The target is the omega subunit of DNA-directed RNA polymerase from Bacillota: MLYPSTNELMTKVDSRYTLVVAVAKRARQLIDGNEPKVKAPSLKPVSIATHEIVEDVVTYTPAVEEKDRKVNE

The starting binder is an antibody Fv: VH: QVQLKESGPGLVAPSQSLSITCTVSGFSLTIRGINWVRQPPGKGLEWLGMILRSGIIEYNSALKSRLSISKDNSKSQVFLKMNSLHTDDTARYYCARLVGPALHYWGQGTTLTVSS VL: DIQMTQSPASLSASVGETVTITCRASGNINGWLAWYQQKQGKSPQLLVYYADDLEDGVPSRFSGSGSGTQYSLKINSLQPEDFGSYYCQHLGNLQWTFGGGTKLEIK

Predicted structure:
């Protein structure tokens, strides 16, 4: 796949980064004792978090809003 | 435009079964889950259960033995079935679309009266 | 199962007053809480999600707060259109339980 322009690449990276951060943040919550919000066959926190986001039981925030939340952490 | 419409029998005798249909438009059931909620007259909201986009189902644990939720993605319909009705099951029944951690869009609801 | 205790059950207040409605969970729900408003004869409408995030189009006089097991909805400068019932709902596990509701009456 040809790499897009610098602007398109940054947009693509931001979206993927936002998803990775959302999964990691939720997986940490699960490690810290939060209950799962979906039945999942896996006990692995990253897998549970991914299922939760896919099923839309956990918010997946836009890149701009997610960056603001990172500043607050 | 997102819409949800509940339809049901209106009046049912005790010990019979309820079947309510939620017909959705403006979105696909393959991308959003649906929740069922009821409200007895003059009382609060009670969560009944949900069917998620992939078909995963969760029921209110207190009512699970009497409830069945299913869907037909191609018809844009979600079904709620409840067996062994009591007069206490008299309520307005809502379907609502799940978006993230909340129920953003609700139908008007349909009233079920359980009476002889 | 996590039980939600909502208080008060009913509340009377004058236009311009500030009111607070509370929900207490029997176990930690980690901020997974929504607030809904229901006007007489209408379907519920989402006000707040994630305990303190305001839904688009909801007036800024509404605010949510809380963590752990205790959560609040605050309405500053109460308006006539705020009359109705209010419900919290936890979404912290597989059971998405509502609180018992608060009926808000405007004098």
């Amino acid at each position: 796949m040809l790499y897009p322009s610098t602007n398109e690449l940054m947009t693509k990276v931001d979206s993927r980064y936002t998803l990775v951060v959302a999964v990691a943040k939720r997986a940490r919550q699960l490690i810290d004792g939060n209950e799962p919000k979906v039945k999942a066959p896996s006990l692995k926190p990253v897998s549970i978090a991914t299922h939760e986001i896919v099923e839309d039981v956990v918010t997946y925030t836009p890149a701009v809003e997610e960056k603001d939340r990172k500043v607050n952490e | 435009q997102v819409q949800l419409k509940e339809s049901g029998p209106g009046l049912v005798a005790p010990s019979q079964s309820l079947s309510i249909t939620c017909t959705v438009s403006g979105f696909s059931l393959t991308i959003r889950g649906i929740n069922w909620v009821r409200q007895p007259p003059g009382k609060g909201l009670e969560w009944l259960g949900m069917i998620l986009r992939s078909g995963i189902i969760e029921y209110n644990s207190a009512l699970k033995s009497r409830l069945s939720i299913s869907k037909d993605n191609s018809k844009s319909q979600v079904f709620l079935k409840m067996n062994s009705l009591h007069t206490d099951d008299t309520a307005r029944y809502y379907c609502a679309r799940l978006v993230g951690p909340a129920l953003h869009y609700w139908g008007q609801g349909t009233t079920l009266t359980v009476s002889s | 199962d996590i039980q939600m205790t909502q208080s008060p059950a009913s509340l009377s207040a004058s236009v311009g007053e500030t009111v607070t409605i509370t929900c207490r969970a029997s176990g930690n729900i980690n901020g997974w809480l929504a607030w809904y408003q229901q006007k007489q004869g209408k379907s519920p409408q989402l006000l707040v999600y994630y305990a303190d995030d305001l839904e688009d189009g909801v007036p800024s006089r509404f605010s949510g707060s809380g963590s752990g097991t205790q959560y609040s909805l605050k309405i500053n400068s109460l308006q006539p259109e705020d009359f109705g019932s209010y419900y919290c709902q936890h979404l912290g596990n597989l059971q998405w339980t509502f609180g018992g509701g608060t009926k808000l009456e405007i004098k």

Numbering runs sequentially along each chain. At the starting site, heavy-chain loops meet target Val54 to Thr59, including the acidic Glu55 and Asp56, while light-chain loops cover the target loop around Lys37. All structures and binding effects described here are predicted, not measured.

## Trial 1

Do asparagine in place of heavy-chain Ile56, arginine in place of light-chain Trp32 and isoleucine in place of light-chain Leu94 help or hurt?

Prediction: They hurt. The original residues pack against target Lys37 to Lys39, Glu55 and Val58. Polar replacements may weaken that packing, but the variant has no reliable pose to inspect.

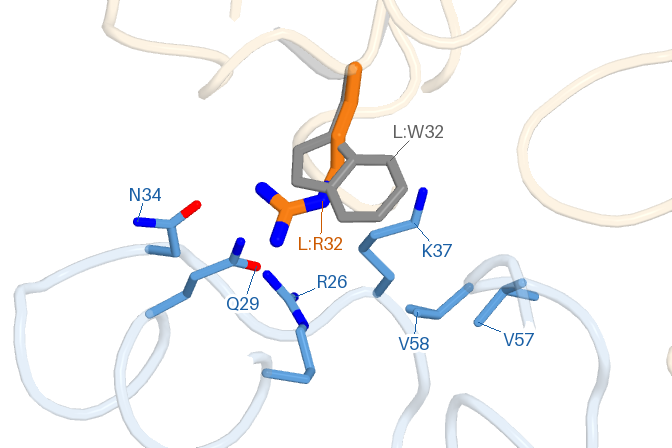
Arginine (orange) in place of light-chain Trp32 (gray), overlaid on the earlier pose near target Lys37 and Val58 (blue). Here and below, any dashes link polar atoms that lie close in one sampled model; the text follows the consensus of the predictions, so the two can differ.

## Trial 2

How does a variant with isoleucine in place of heavy-chain Leu52 and asparagine in place of light-chain Leu94 rank against the running best?

Prediction: Below it. Heavy-chain Leu52 rests on target Glu55 and Val57, and light-chain Leu94 on target Lys37 to Lys39. Altered branching or added polarity could spoil the fit, though the new contacts are uncertain.

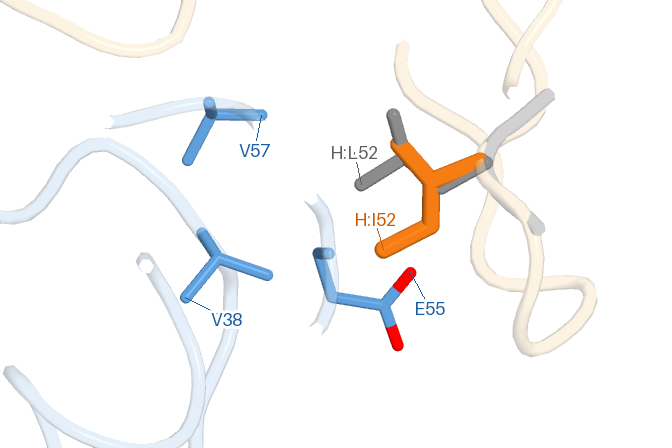
Isoleucine in place of heavy-chain Leu52, overlaid near target Glu55 and Val57.

## Trial 3

Is the binder improved by phenylalanine in place of light-chain Tyr50 and lysine in place of light-chain Asn93?

Prediction: It appears not; binding worsens. Light-chain Tyr50 has no steady partner, while light-chain Asn93 lies against target Glu35. Lysine might seem to suit that acid, but no dependable pose supports the pairing.

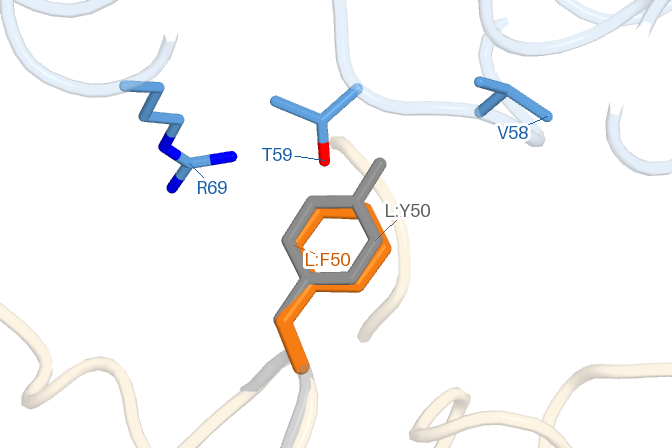
Phenylalanine in place of light-chain Tyr50, overlaid near target Val58 and Thr59.

## Trial 4

Would you regret ordering aspartate in place of light-chain Glu55 and asparagine in place of light-chain Leu91?

Prediction: No, binding improves. The shorter aspartate hydrogen-bonds to target Tyr60, which also gains packing from heavy-chain Val99, Pro101 and Ala102. The asparagine keeps the backbone bond to target Lys37. These gains plausibly outweigh contacts lost elsewhere, and both mutations carry forward.

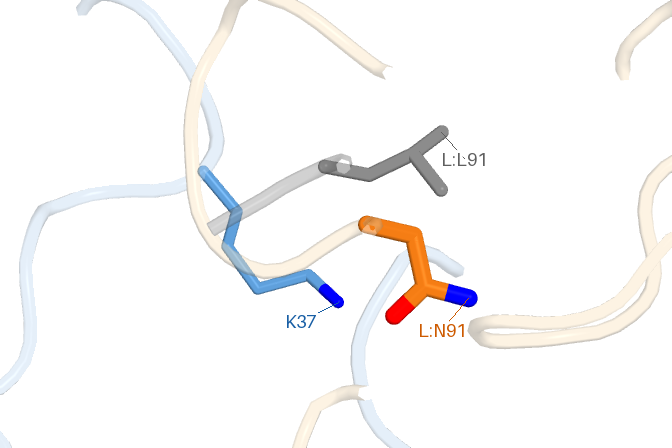
Asparagine in place of light-chain Leu91, beside target Lys37.

## Trial 5

With tryptophan in place of heavy-chain Val99 and isoleucine in place of light-chain Leu94, does the variant bind more or less avidly than the running best?

Prediction: Far less avidly. Heavy-chain Val99 fits against target Tyr60 and Pro62, where tryptophan may be too bulky. The reshaped light-chain residue could also contribute, and no clear pose emerges.

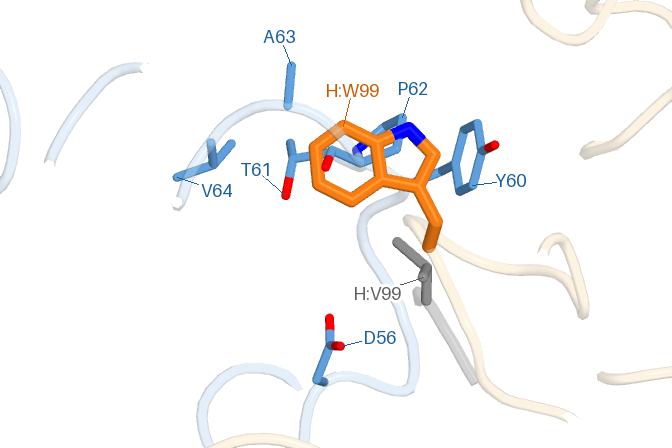
Tryptophan in place of heavy-chain Val99, overlaid near target Tyr60 and Pro62.

## Trial 6

Do three light-chain mutations, phenylalanine in place of Trp32, glutamate in place of Asp55 and leucine in place of Asn91, help or hurt?

Prediction: They hurt greatly. Two undo trial 4. Phenylalanine also lacks tryptophan's hydrogen-bond donor for target Asn34 and offers less surface to target Lys37 and Val58. The resulting pose is uncertain.

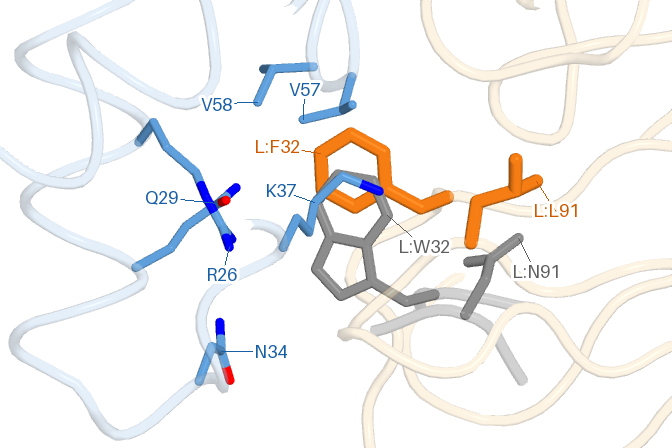
Phenylalanine and leucine in place of light-chain Trp32 and Asn91, near target Asn34 and Lys37.

## Trial 7

Where does a heavy-chain variant with glutamine in place of Phe27, tyrosine in place of Ser54 and leucine in place of Pro101 rank?

Prediction: Far below the running best. The serine hydrogen-bonds to target Glu55, and the proline meets target Val58 and Tyr60. Larger residues may crowd both spots, while the phenylalanine may support its own loop. Without a trustworthy pose, these remain guesses.

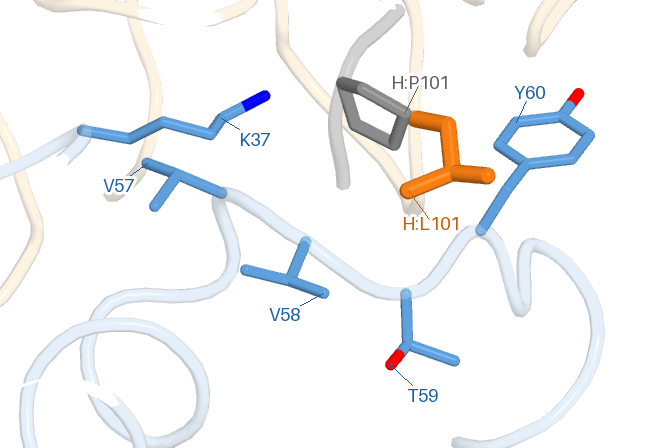
Leucine in place of heavy-chain Pro101, overlaid near target Val58 and Tyr60.

## Trial 8

Is the binder improved by tyrosine in place of heavy-chain Ser54 and lysine in place of light-chain Gly92?

Prediction: Apparently not; binding worsens sharply. The glycine only grazes target Glu35 to Lys37, whereas the serine bonds to target Glu55. A bulky ring could disrupt that bonding, although the variant cannot be placed confidently.

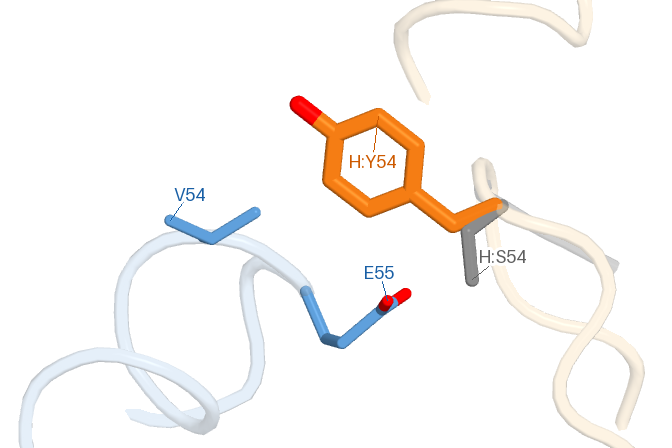
Tyrosine in place of heavy-chain Ser54, overlaid near target Val54 and Glu55.

## Trial 9

Would you regret ordering glycine in place of heavy-chain Pro101, glutamine in place of light-chain Asn30 and lysine in place of light-chain Gly92?

Prediction: No, binding improves. Glycine has the backbone NH that proline lacks, and it bonds to the backbone of target Asp56. Lysine forms a salt bridge with target Glu35 and a backbone bond to target Lys37, while glutamine stays against target Asn34.

The pose shifts, bringing heavy-chain Ile31 onto target Thr11 and taking heavy-chain Val99 off target Tyr60. All three mutations carry forward and share the credit. The same lysine appears in trial 8, suggesting that tyrosine is the trouble there.

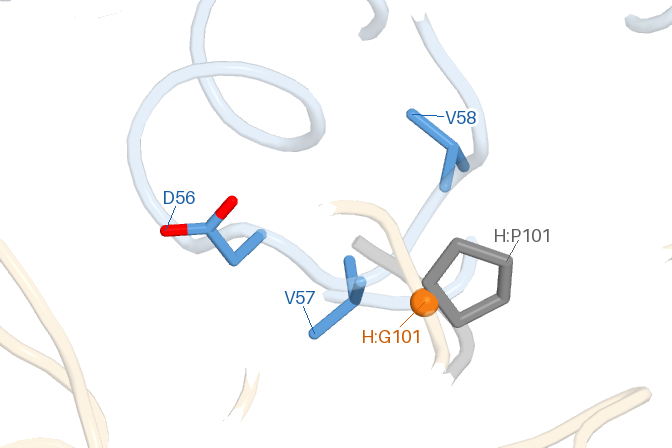
Glycine in place of heavy-chain Pro101 near target Asp56, with the old binder overlaid on the new pose.

## Trial 10

With threonine in place of heavy-chain Ser54 and arginine in place of light-chain Trp32, is binding more or less avid?

Prediction: Far less avid. The tryptophan spreads across target Lys37, Val58 and Thr59. Arginine would trade that ring for a positive charge beside the lysine, and threonine may crowd target Glu55. No reliable pose tests either idea.

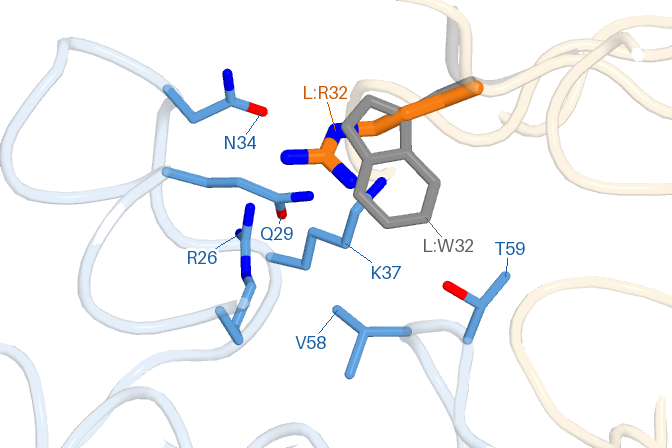
Arginine in place of light-chain Trp32, overlaid near target Lys37, Val58 and Thr59.

## Trial 11

Do tryptophan in place of heavy-chain Ile31 and arginine in place of heavy-chain Tyr105 help or hurt?

Prediction: They hurt. Tryptophan keeps the backbone bond to target Lys12 but, despite its size, loses the packing against target Thr11. Arginine forfeits tyrosine's hydrogen bond to the backbone of target Glu66.

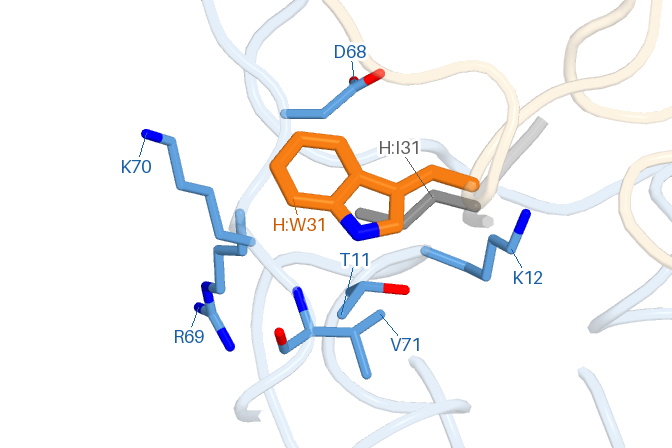
Tryptophan in place of heavy-chain Ile31, near target Thr11 and Lys12.

## Trial 12

How does a variant with isoleucine in place of heavy-chain Arg53 and serine in place of light-chain Asn93 rank?

Prediction: Below the running best. Isoleucine still meets target Val54 but cannot reproduce arginine's salt bridge to target Glu8 or hydrogen bond to target Tyr3. That probably matters more than losing asparagine's faint contact with target Lys37.

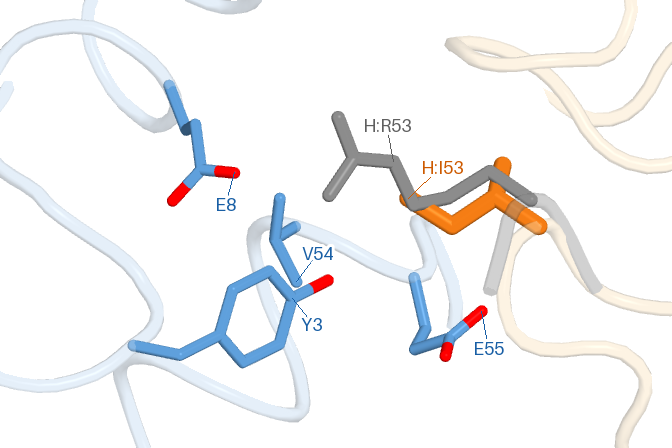
Isoleucine in place of heavy-chain Arg53, near target Tyr3, Glu8 and Val54.

## Trial 13

Is the binder improved by aspartate in place of heavy-chain Gly101 and lysine in place of light-chain Tyr50?

Prediction: It appears not; binding is much worse. The backbone bond to target Asp56 disappears, perhaps because the two acids repel. Tyrosine's bond to target Gln29 and its packing against target Thr59 also go, and the pose shifts.

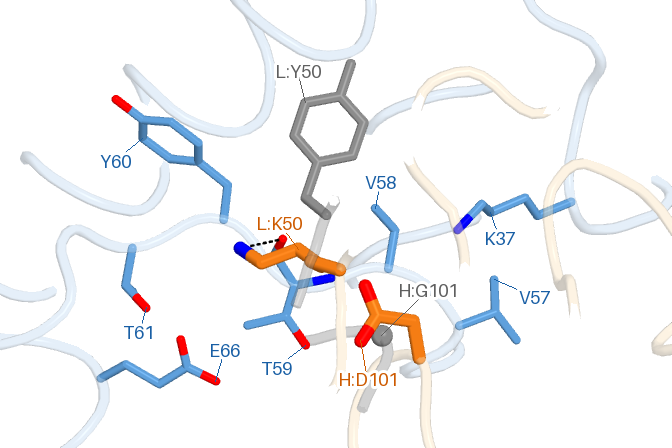
Aspartate and lysine in place of heavy-chain Gly101 and light-chain Tyr50, near target Val57 to Thr59.

## Trial 14

Would you regret ordering glutamates in place of heavy-chain Leu52 and Arg53, with arginine in place of light-chain Lys92?

Prediction: Probably; binding gets far worse. The pose is unresolved, but the new acids would face target Glu55 and Glu8, making repulsion plausible. The light-chain mutation preserves the positive charge near target Glu35 and seems less suspect.

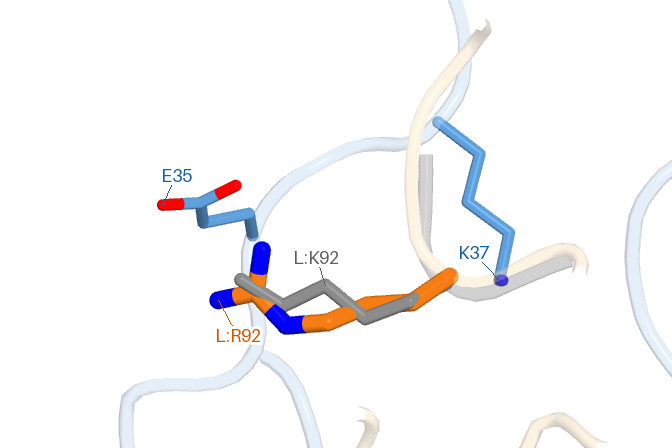
Arginine in place of light-chain Lys92, overlaid near target Glu35 and Lys37.

## Trial 15

With asparagine in place of light-chain Asp53 and tyrosine in place of light-chain Asp55, is binding more or less avid?

Prediction: More avid. Neither position touches the target steadily before or after, as light-chain Asp55 has already lost its bond to target Tyr60. Contacts do not explain the gain, though shedding negative charge may suit an acid-rich site. Both mutations carry forward.

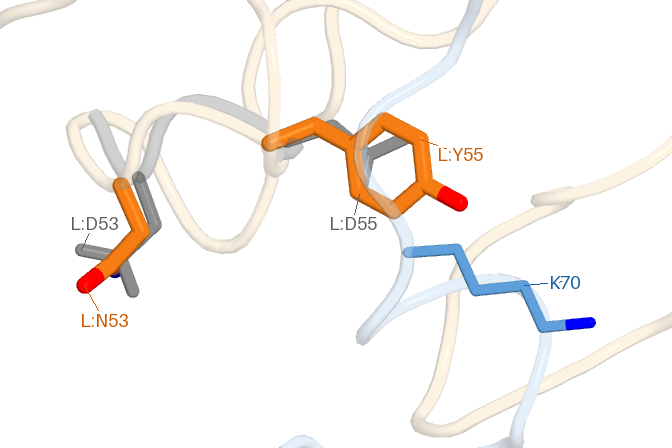
Asparagine and tyrosine in place of light-chain Asp53 and Asp55, with target Lys70.

## Trial 16

Do proline in place of heavy-chain Gly101, asparagine in place of light-chain Gln30 and isoleucine in place of light-chain Trp96 help or hurt?

Prediction: They hurt badly. Two reverse mutations from trial 9, and proline cannot donate a backbone hydrogen bond to target Asp56. The tryptophan has no steady target partner but may brace neighbouring loops. No convincing pose results.

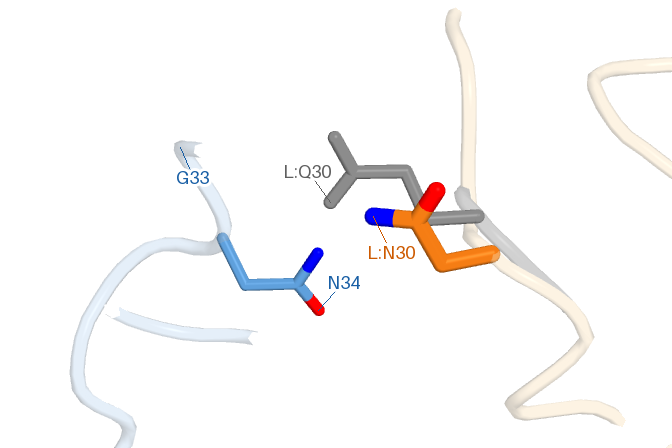
Asparagine in place of light-chain Gln30, overlaid near target Gly33 and Asn34.

## Trial 17

Where does a variant with glutamate in place of heavy-chain Leu52 and arginine in place of heavy-chain Tyr105 rank?

Prediction: Far below the running best. The tyrosine now only skims target Glu65 and Lys67. Replacing a hydrophobic residue with an acid beside target Glu55 and Val57 seems the greater cost, although the pose is uncertain.

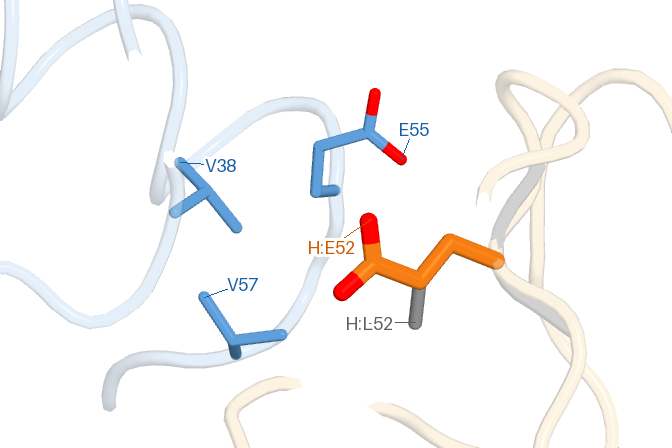
Glutamate in place of heavy-chain Leu52, overlaid near target Glu55 and Val57.

## Trial 18

Is the binder improved by leucine in place of heavy-chain Val99 and glycine in place of heavy-chain Tyr105?

Prediction: It appears not; binding worsens. Leucine loses valine's packing against target Pro62 and only brushes target Asp56 and Tyr60, suggesting that shape matters here. Glycine makes no steady contact.

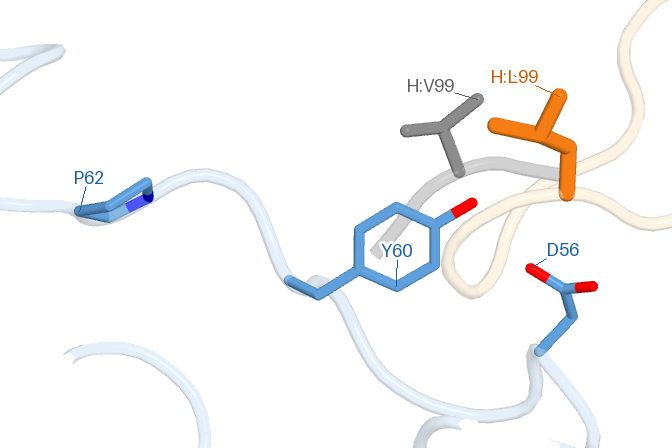
Leucine in place of heavy-chain Val99, near target Asp56, Tyr60 and Pro62.

## What the target wants

The overall best design combines the mutations of trials 4, 9 and 15: VH: QVQLKESGPGLVAPSQSLSITCTVSGFSLTIRGINWVRQPPGKGLEWLGMILRSGIIEYNSALKSRLSISKDNSKSQVFLKMNSLHTDDTARYYCARLVGGALHYWGQGTTLTVSS VL: DIQMTQSPASLSASVGETVTITCRASGNIQGWLAWYQQKQGKSPQLLVYYADNLYDGVPSRFSGSGSGTQYSLKINSLQPEDFGSYYCQHNKNLQWTFGGGTKLEIK

It is predicted to bind far better than the start, with moderate confidence in the modelled interface.

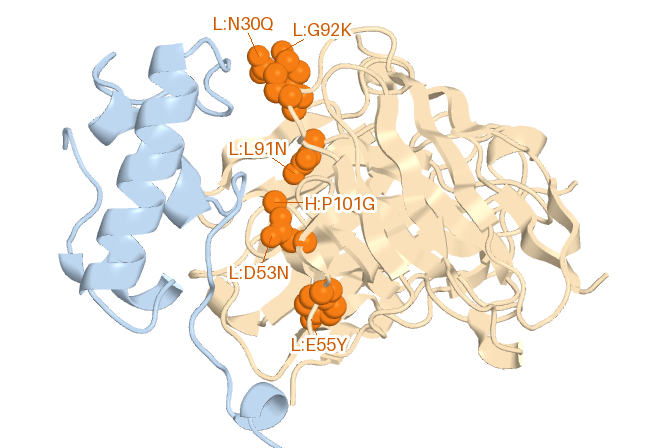
The final complex, with the target pale blue, the binder pale orange and mutated side chains as orange spheres.

Around target Glu55 and Asp56, the predictions favor a heavy chain with hydrophobic Leu52, small polar Ser54, and backbone hydrogen bonds from Gly100 and Gly101. Heavy-chain Ile31 and Val99 add compact packing. Positive charges meet the target's acids: heavy-chain Arg32, Arg53 and Arg97 pair with target Asp56, Glu8 and Glu65, and light-chain Lys92 with target Glu35. The aromatic light-chain Trp32, Tyr49 and Tyr50 together cover target Lys37, Val58 and Thr59.

The predictions disfavor acids at heavy-chain positions 52, 53 and 101, extra bulk at heavy-chain positions 31, 54 and 99, and replacement of light-chain Trp32 or Tyr50. Because every trial combines mutations, each single-position preference remains an inference.